The binder covers a largely nonpolar patch of strands on its target, a bacterial CENP-V/GFA domain-containing protein, along with the surrounding loops and a helical stretch near the C-terminus. It is an 89-residue minibinder that meets this surface with helices 1, 3 and 4. All structures and effects here are computed rather than measured, each effect coming from a comparison of predicted interfaces.

Target sequence: MTNNPESGITYEGGCHCGAVRFRVTVDRHEAIDCNCSICQKKGFLHLIVPPDCFTLLQGEAMLQTYTFNTGTAKHQFCKQCGIHAFYRPRSHPDSFDVNVRCLDGDVAAKFTVTPFNGQNWEDNIQTIR

Starting binder: SNRMNMFYVDMLYYSVMEEYPKDKELVYLVKKVKKYSKLFIINRKKGNKKGVRRYRKKIKKYLKKFLKRIGKYHDSEAMIVAMMIRIEL

Backbone model:
Amino acid sequence: MTNNPESGITYEGGCHCGAVRFRVTVDRHEAIDCNCSICQKKGFLHLIVPPDCFTLLQGEAMLQTYTFNTGTAKHQFCKQCGIHAFYRPRSHPDSFDVNVRCLDGDVAAKFTVTPFNGQNWEDNIQTIR
Amino acid sequence: SNRMNMFYVDMLYYSVMEEYPKDKELVYLVKKVKKYSKLFIINRKKGNKKGVRRYRKKIKKYLKKFLKRIGKYHDSEAMIVAMMIRIEL
Repeated sequence: MTNNPESGITYEGGCHCGAVRFRVTVDRHEAIDCNCSICQKKGFLHLIVPPDCFTLLQGEAMLQTYTFNTGTAKHQFCKQCGIHAFYRPRSHPDSFDVNVRCLDGDVAAKFTVTPFNGQNWEDNIQTIR
Repeated sequence: SNRMNMFYVDMLYYSVMEEYPKDKELVYLVKKVKKYSKLFIINRKKGNKKGVRRYRKKIKKYLKKFLKRIGKYHDSEAMIVAMMIRIEL
């Protein structure tokens, strides 16, 4: 539980063209800004939530998956406008990684964004320490 | 408060078991993170401040070792999940 124990705040969001729409409930406004090459190019602010906090409202058929060399990095995007609005990781438990920048309105300003150095991850170890 | 120390902890655990089951060090490390996260939560619910401090230190220790080991796989998703656990401490 975060700052609102029994309820979070529910936001809507989606891609640019409107084909992909979702709803997400957030009770802890924290996001990770990873500078690894794919995350940096996408501008993806990571908000990972359990499945009971996320509802895809429309556009499942518009989602296309990009994978690269390792085969483990799977990134979903709207095939019409190219926007990476959220990602469904294939690991368990089932979860949703939501791009905070794709939430409607000026919601990203409500989040504490923690930078994570995915290119030189050892820099983060001292912060973890 | 943190209903989700176990959410991200279990997510990390299951991802290691699915993606790296033969890496005995990663398996050991994520099991330690899970064990001490459960103990952390128990002591927080009891109001045992000494226990909370003890298990927070243990979780941080094994997360640091996890991040060192997982780095060789360049697995950004696992790293982000580990960071979410750290933020919740």

Each round makes its swaps in the reference, meaning the best binder so far, which at first is the starting design.

Round 1 combines Lys60Trp in helix 3 with Ile80Thr in helix 4, and is predicted to be neutral. Trp60 rests against target Ile128, which the lysine only grazes. The smaller Thr80 keeps target Ile32 and His46 and trades Cys34 for Ile48, so a branched side chain still fills part of this site. Neither swap is kept.

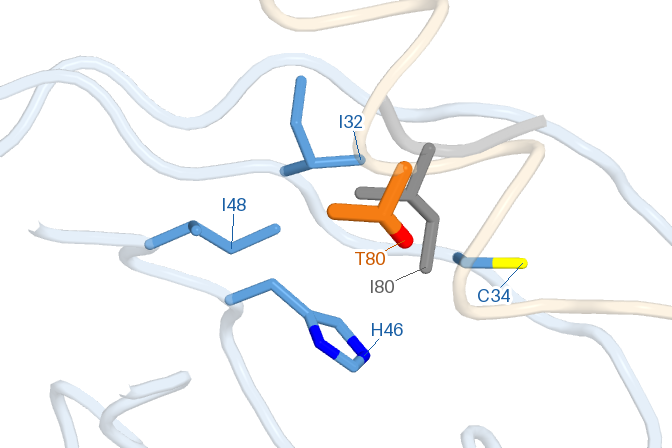
Ile80Thr, with the old side chain in gray, the new one in orange, and target Ile32, Cys34, His46 and Ile48 in blue. Only one of the repeated predictions is pictured each time, with dashes for its possible hydrogen bonds; the discussion ignores those that don't recur across predictions.

In round 2, Ser76Tyr and Arg86Leu, both in helix 4, leave predicted binding unchanged. The tyrosine makes fuller contact with target Cys36 than serine does, while Leu86 gives up the arginine's packing and backbone hydrogen bond at target Ile128. A gain may offset a loss, or both may matter little. The reference stands.

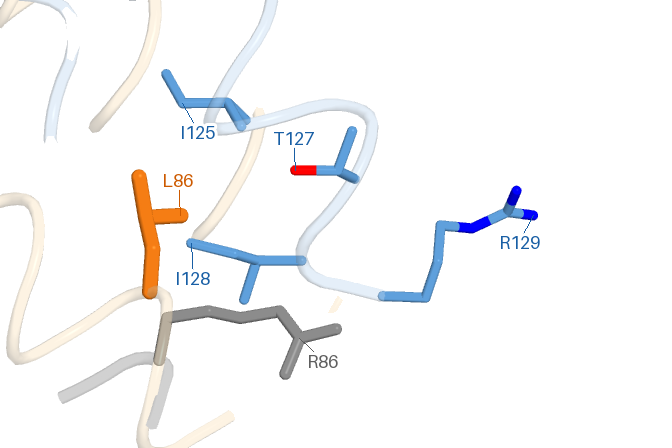
Arg86Leu beside target Ile125, Thr127, Ile128 and Arg129.

Round 3, Arg86Gln with Ile87Val, also has a neutral predicted effect. Gln86 stays against target Ile128 without bonding to its backbone, a role that binder Lys64 picks up. Val87, one carbon smaller than isoleucine, still reaches target Glu30 and Thr114. Both swaps are dropped.

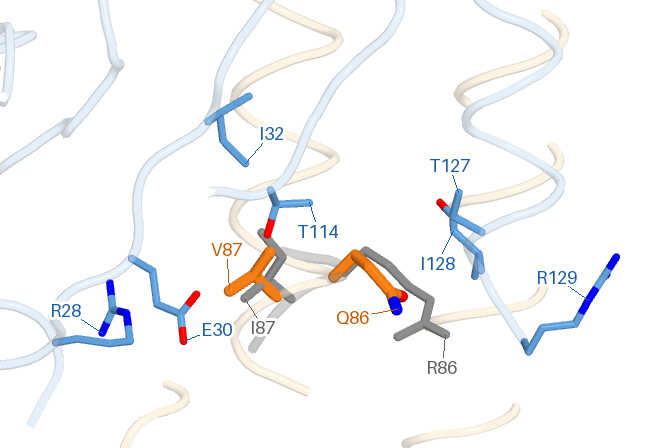
Arg86Gln and Ile87Val with target Glu30, Ile32, Thr114 and Ile128.

Round 4 pairs Tyr14Leu in helix 1 with Ser76Val, and predicted binding is about the same. Leu14 retains target Pro93 but loses His92, and Val76 settles against target Cys36. The aromatic ring at binder position 14 seems dispensable in this pairing, which is not adopted.

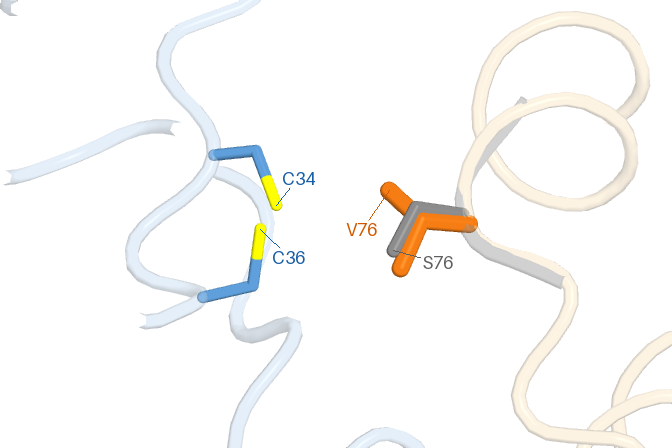
Ser76Val next to target Cys34 and Cys36.

Lys60Arg and Met83Leu, in round 5, are predicted to be neutral. Arg60 only brushes target Arg129. In helix 4, Leu83 holds on to target Phe116 and exchanges Ile128 for Ile32, one nonpolar neighbour for another. The reference is unchanged.

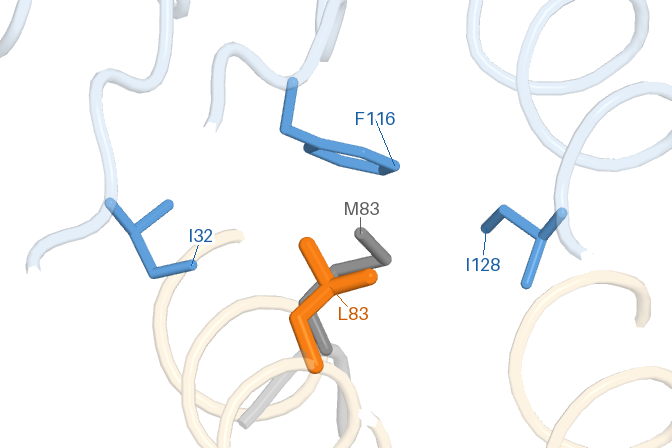
Met83Leu among target Ile32, Phe116 and Ile128.

Round 6 tries Glu18Gln in helix 1 with Ser76His, to no appreciable predicted effect. Binder residue 18 lies at the fringe of the interface, near target Ser91, with or without its charge. His76 leans on target Cys36, while binder Ile80 loses target Cys34. The pair is set aside.

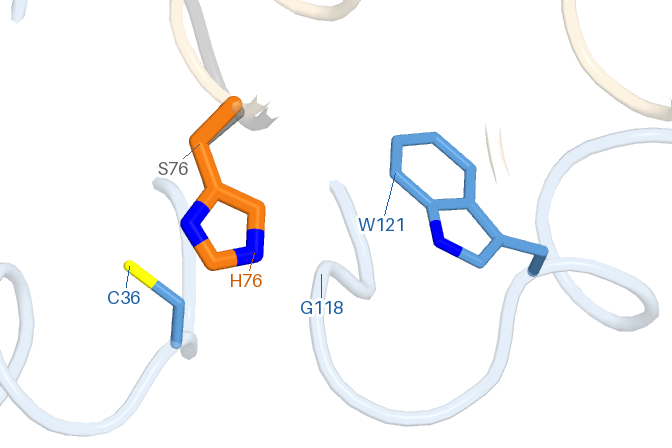
Ser76His with target Cys36, Gly118 and Trp121.

Round 7 brings Met11Gln and Ile87Arg, and the predicted effect is negative. In the reference, Met11 of helix 1 lies against target Ile48 and Ser95, and Ile87 against target Glu30 and Thr114. The variant cannot be placed reliably on the target, so its contacts are unknown. Burying polar groups in place of nonpolar ones is a plausible cost, though either swap could be responsible. Both are discarded.

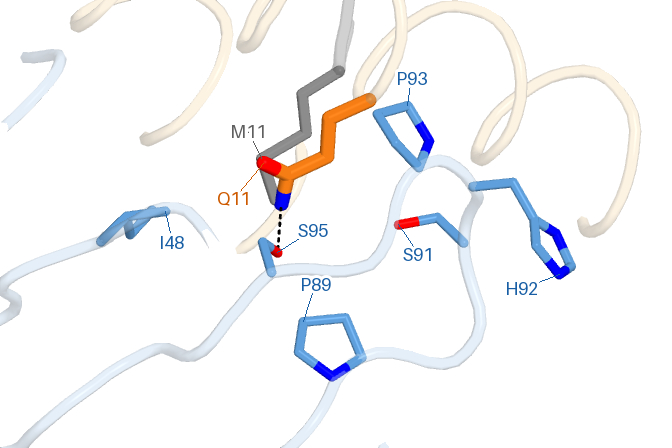
Met11Gln near target Ile48, Pro89, His92 and Ser95.

With Arg3Lys and Met83Ile in round 8, predicted binding holds level. Lys3 in helix 1 preserves the positive charge and the salt bridge to target Asp27. Ile83 loses target Ile128 but, like methionine and leucine, touches Phe116, suggesting that several aliphatic shapes serve here. Neither is carried forward.

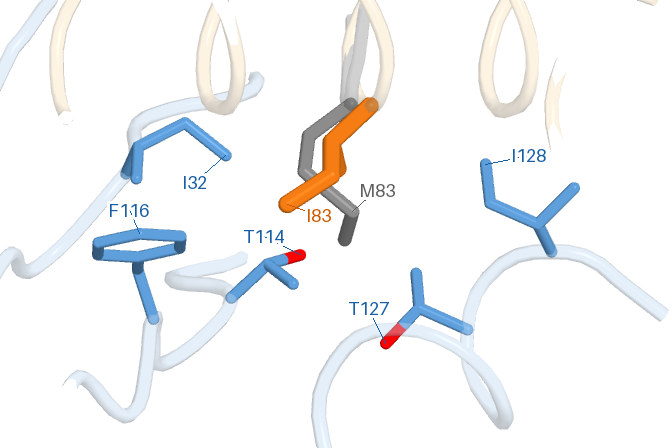
Met83Ile with target Ile32, Thr114, Phe116 and Ile128.

Round 9 tests Phe7Leu alone, which is predicted to be deleterious. The Phe7 ring in helix 1 spans target Ile48, Val49 and Pro50. Leucine yields no trustworthy model of the complex, perhaps because it cannot cover that stretch as a flat ring does. Phe7 stays.

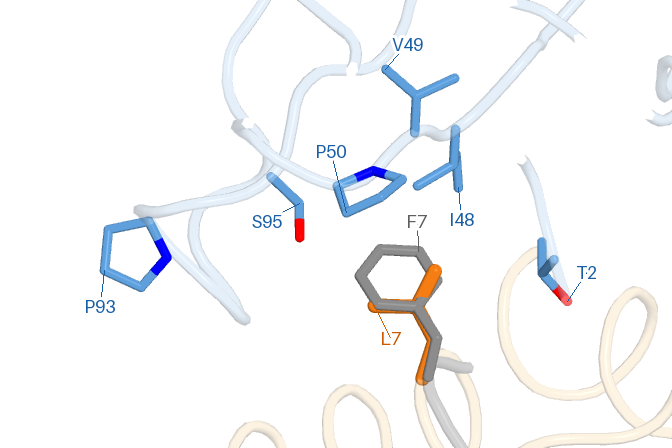
Phe7Leu beside target Ile48, Val49, Pro50 and Ser95.

In round 10, Phe7Tyr and Met79Leu reduce predicted binding. The first adds a hydroxyl to the ring facing target Ile48 through Pro50. The second replaces a flexible helix 4 side chain that lies against target Phe116 and Trp121. The resulting arrangement is too uncertain to interpret, and the swaps are rejected with their separate effects unresolved.

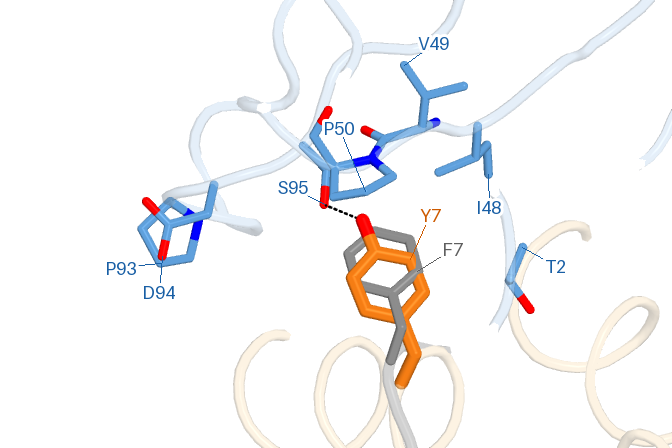
Phe7Tyr with target Ile48, Val49, Pro50, Asp94 and Ser95.

Round 11 joins Ser1Asn to Arg86Leu, and the prediction is neutral. Asn1, at the binder's N-terminus, skims target Arg28, where serine has no steady partner. Leu86 this time sits against target Ile128, and losing the arginine's hydrogen bond again appears to cost little. The reference stands.

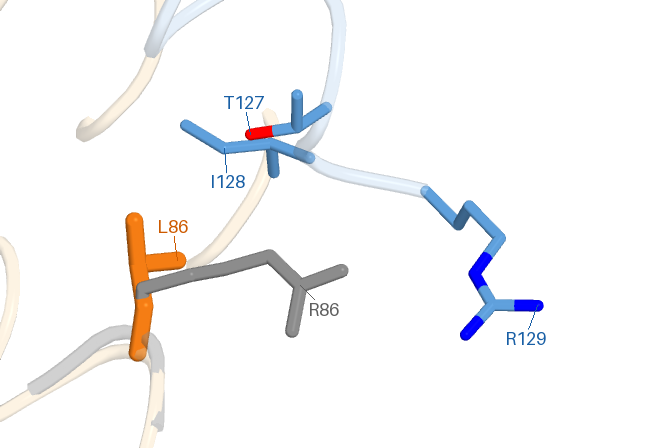
Arg86Leu near target Thr127, Ile128 and Arg129.

Ser76Tyr by itself, in round 12, leaves predicted binding unchanged. The ring reaches target Cys36 and Gly118 and hydrogen-bonds to the Gly118 backbone, while binder Ile80 loses target Cys34. The added contacts bring no net predicted benefit, and the swap is not kept.

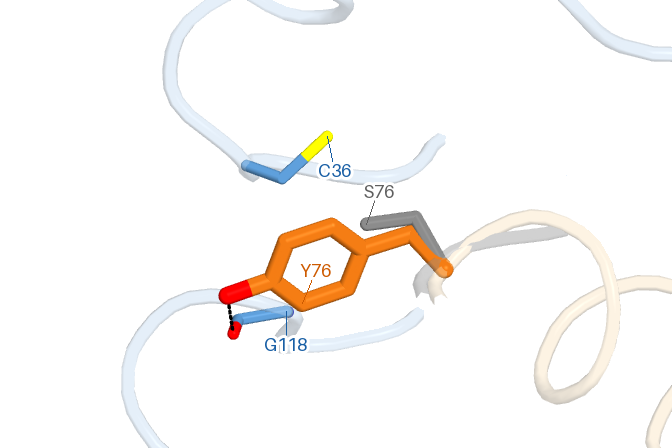
Ser76Tyr beside target Cys36 and Gly118.

Round 13 combines Tyr8Leu in helix 1 with Met84Trp in helix 4, and is predicted to be deleterious. In the reference, Tyr8 rests on target Ile48 and bonds to its backbone, and Met84 touches target Ile32. The variant has no dependable bound geometry. A leucine side chain cannot make that bond, and tryptophan may be too bulky, but the pair does not distinguish these explanations. Both are dropped.

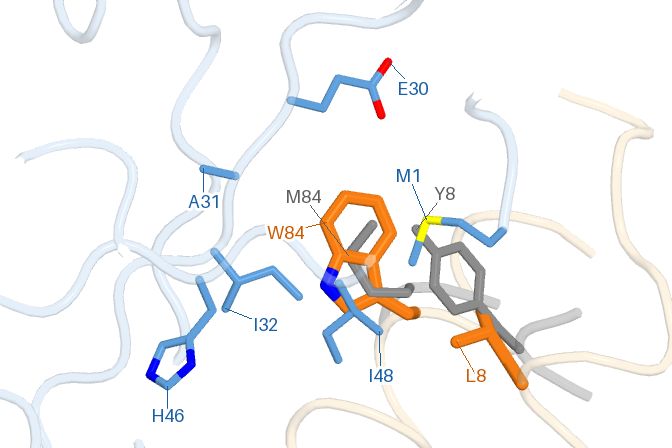
Tyr8Leu and Met84Trp with target Glu30, Ile32, His46 and Ile48.

Round 14 makes the single swap Met84Phe, and predicted binding is improved. Where methionine meets only target Ile32, the ring bridges Ile32 and Ile48, and binder Ile87 also gains contact with target Ile32. A rigid, nonpolar face probably covers these strand residues more completely. This design becomes the reference.

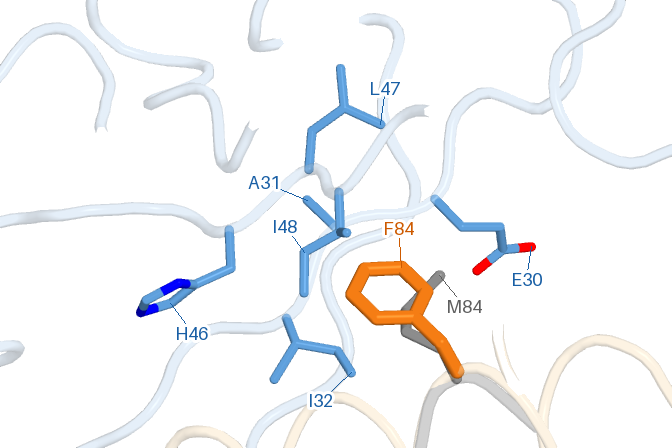
Met84Phe among target Ile32, His46, Leu47 and Ile48.

In round 15, Phe7Tyr alone has a negative predicted effect. Tyr7 forms hydrogen bonds to target Ser95 and the Val49 backbone, but loses the phenylalanine's packing with target Ile48 and Ser95. The bonds may not repay the cost of burying a hydroxyl and shifting the ring. With leucine also disfavored, the site seems to need a ring that is wholly nonpolar, and Phe7 remains.

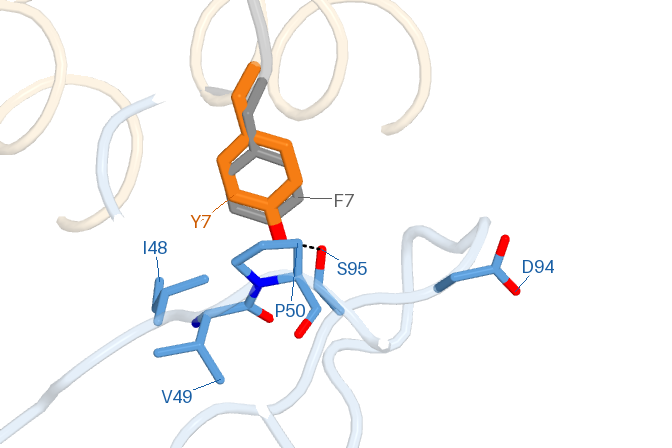
Phe7Tyr next to target Ile48, Val49, Pro50 and Ser95.

Round 16 pairs Arg3Lys with the reversal Phe84Met, and predicted binding is reduced. Lys3 loses the salt bridge to target Asp27, instead touching Arg28 and making a main-chain hydrogen bond with target Thr2. Met84 no longer reaches target Ile48. Rounds 8 and 14 point to the missing ring as the likelier cause. The reference is retained.

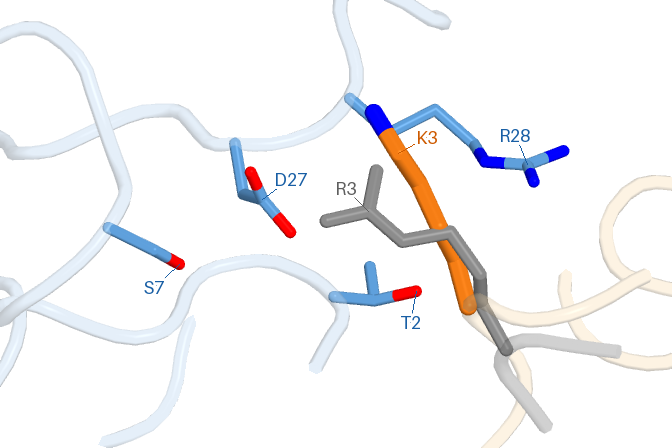
Arg3Lys with target Thr2, Ser7, Asp27 and Arg28.

Glu19Ser and Ser76His, in round 17, are predicted to be beneficial. Ser19 in helix 1 gives up a salt bridge to target Arg90. His76 keeps target Cys36 and adds packing and a backbone hydrogen bond at Gly118, while binder Ser15 and Glu77 gain contacts with target Ser91. His76 is part of a neutral pair in round 6, and tyrosine bonds to the same backbone without benefit in round 12, so that bond alone is an unlikely explanation. Both swaps enter the reference.

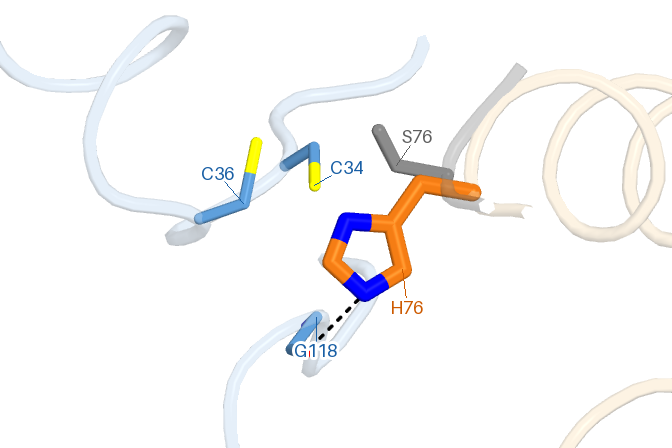
Ser76His beside target Cys34, Cys36 and Gly118.

Round 18 introduces Glu18Gln and Glu88Tyr, and the predicted effect is positive. Binder residue 18 has no steady target contact before or after. At the end of helix 4, Tyr88 stays against target Arg28 and exchanges the salt bridge for a hydrogen bond to target Asp27. Binder Ser1 and Met4 also engage that aspartate, and binder Arg3 pairs with target Asp52. Removing a negative charge near target Asp27 may help, though Tyr88 is not tested alone. Both swaps are kept.

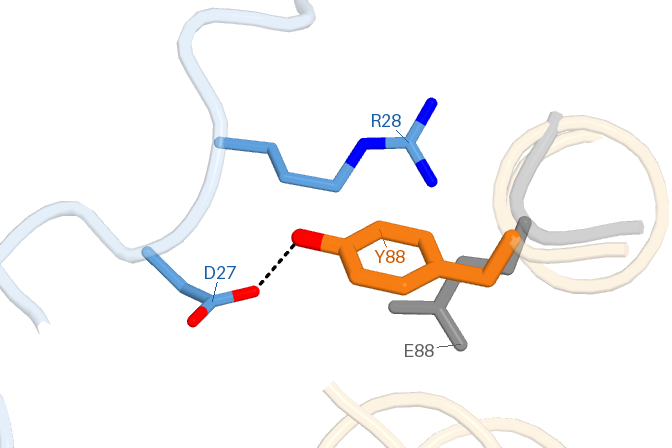
Glu88Tyr with target Asp27 and Arg28.

The round 18 design is the best overall. It carries Glu18Gln, Glu19Ser, Ser76His, Met84Phe and Glu88Tyr, and its predicted binding is far better than that of the start, with a confidently modelled interface.

Final binder: SNRMNMFYVDMLYYSVMQSYPKDKELVYLVKKVKKYSKLFIINRKKGNKKGVRRYRKKIKKYLKKFLKRIGKYHDHEAMIVAMFIRIYL

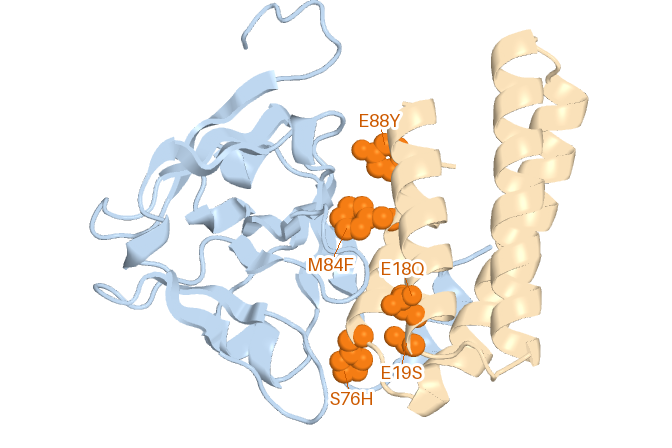
The whole final complex, with the target in pale blue, the binder in pale orange and the side chains that differ from the start as orange spheres.

The predictions favor a binder that covers target Ile32, His46 and Ile48 through Pro50 with nonpolar side chains. Phenylalanine at binder positions 7 and 84 has the clearest support, from single swaps. Binder Tyr8, Met11, Ile80 and Ile87 complete this core, while Met79 and an aliphatic residue at 83 cover target Phe116. At the rim, the predictions favor His76 with Ser19 and Tyr88 with Gln18, each supported only as a pair. Binder positions 14, 60 and 86 appear tolerant of the swaps tried.

The changes to avoid are leucine or tyrosine at binder position 7 and a return to methionine at 84, along with the pairs Gln11 with Arg87 and Leu8 with Trp84. An extra hydrogen bond is no guarantee of better predicted binding on this surface, especially when it comes at the expense of nonpolar contact with target Ile48.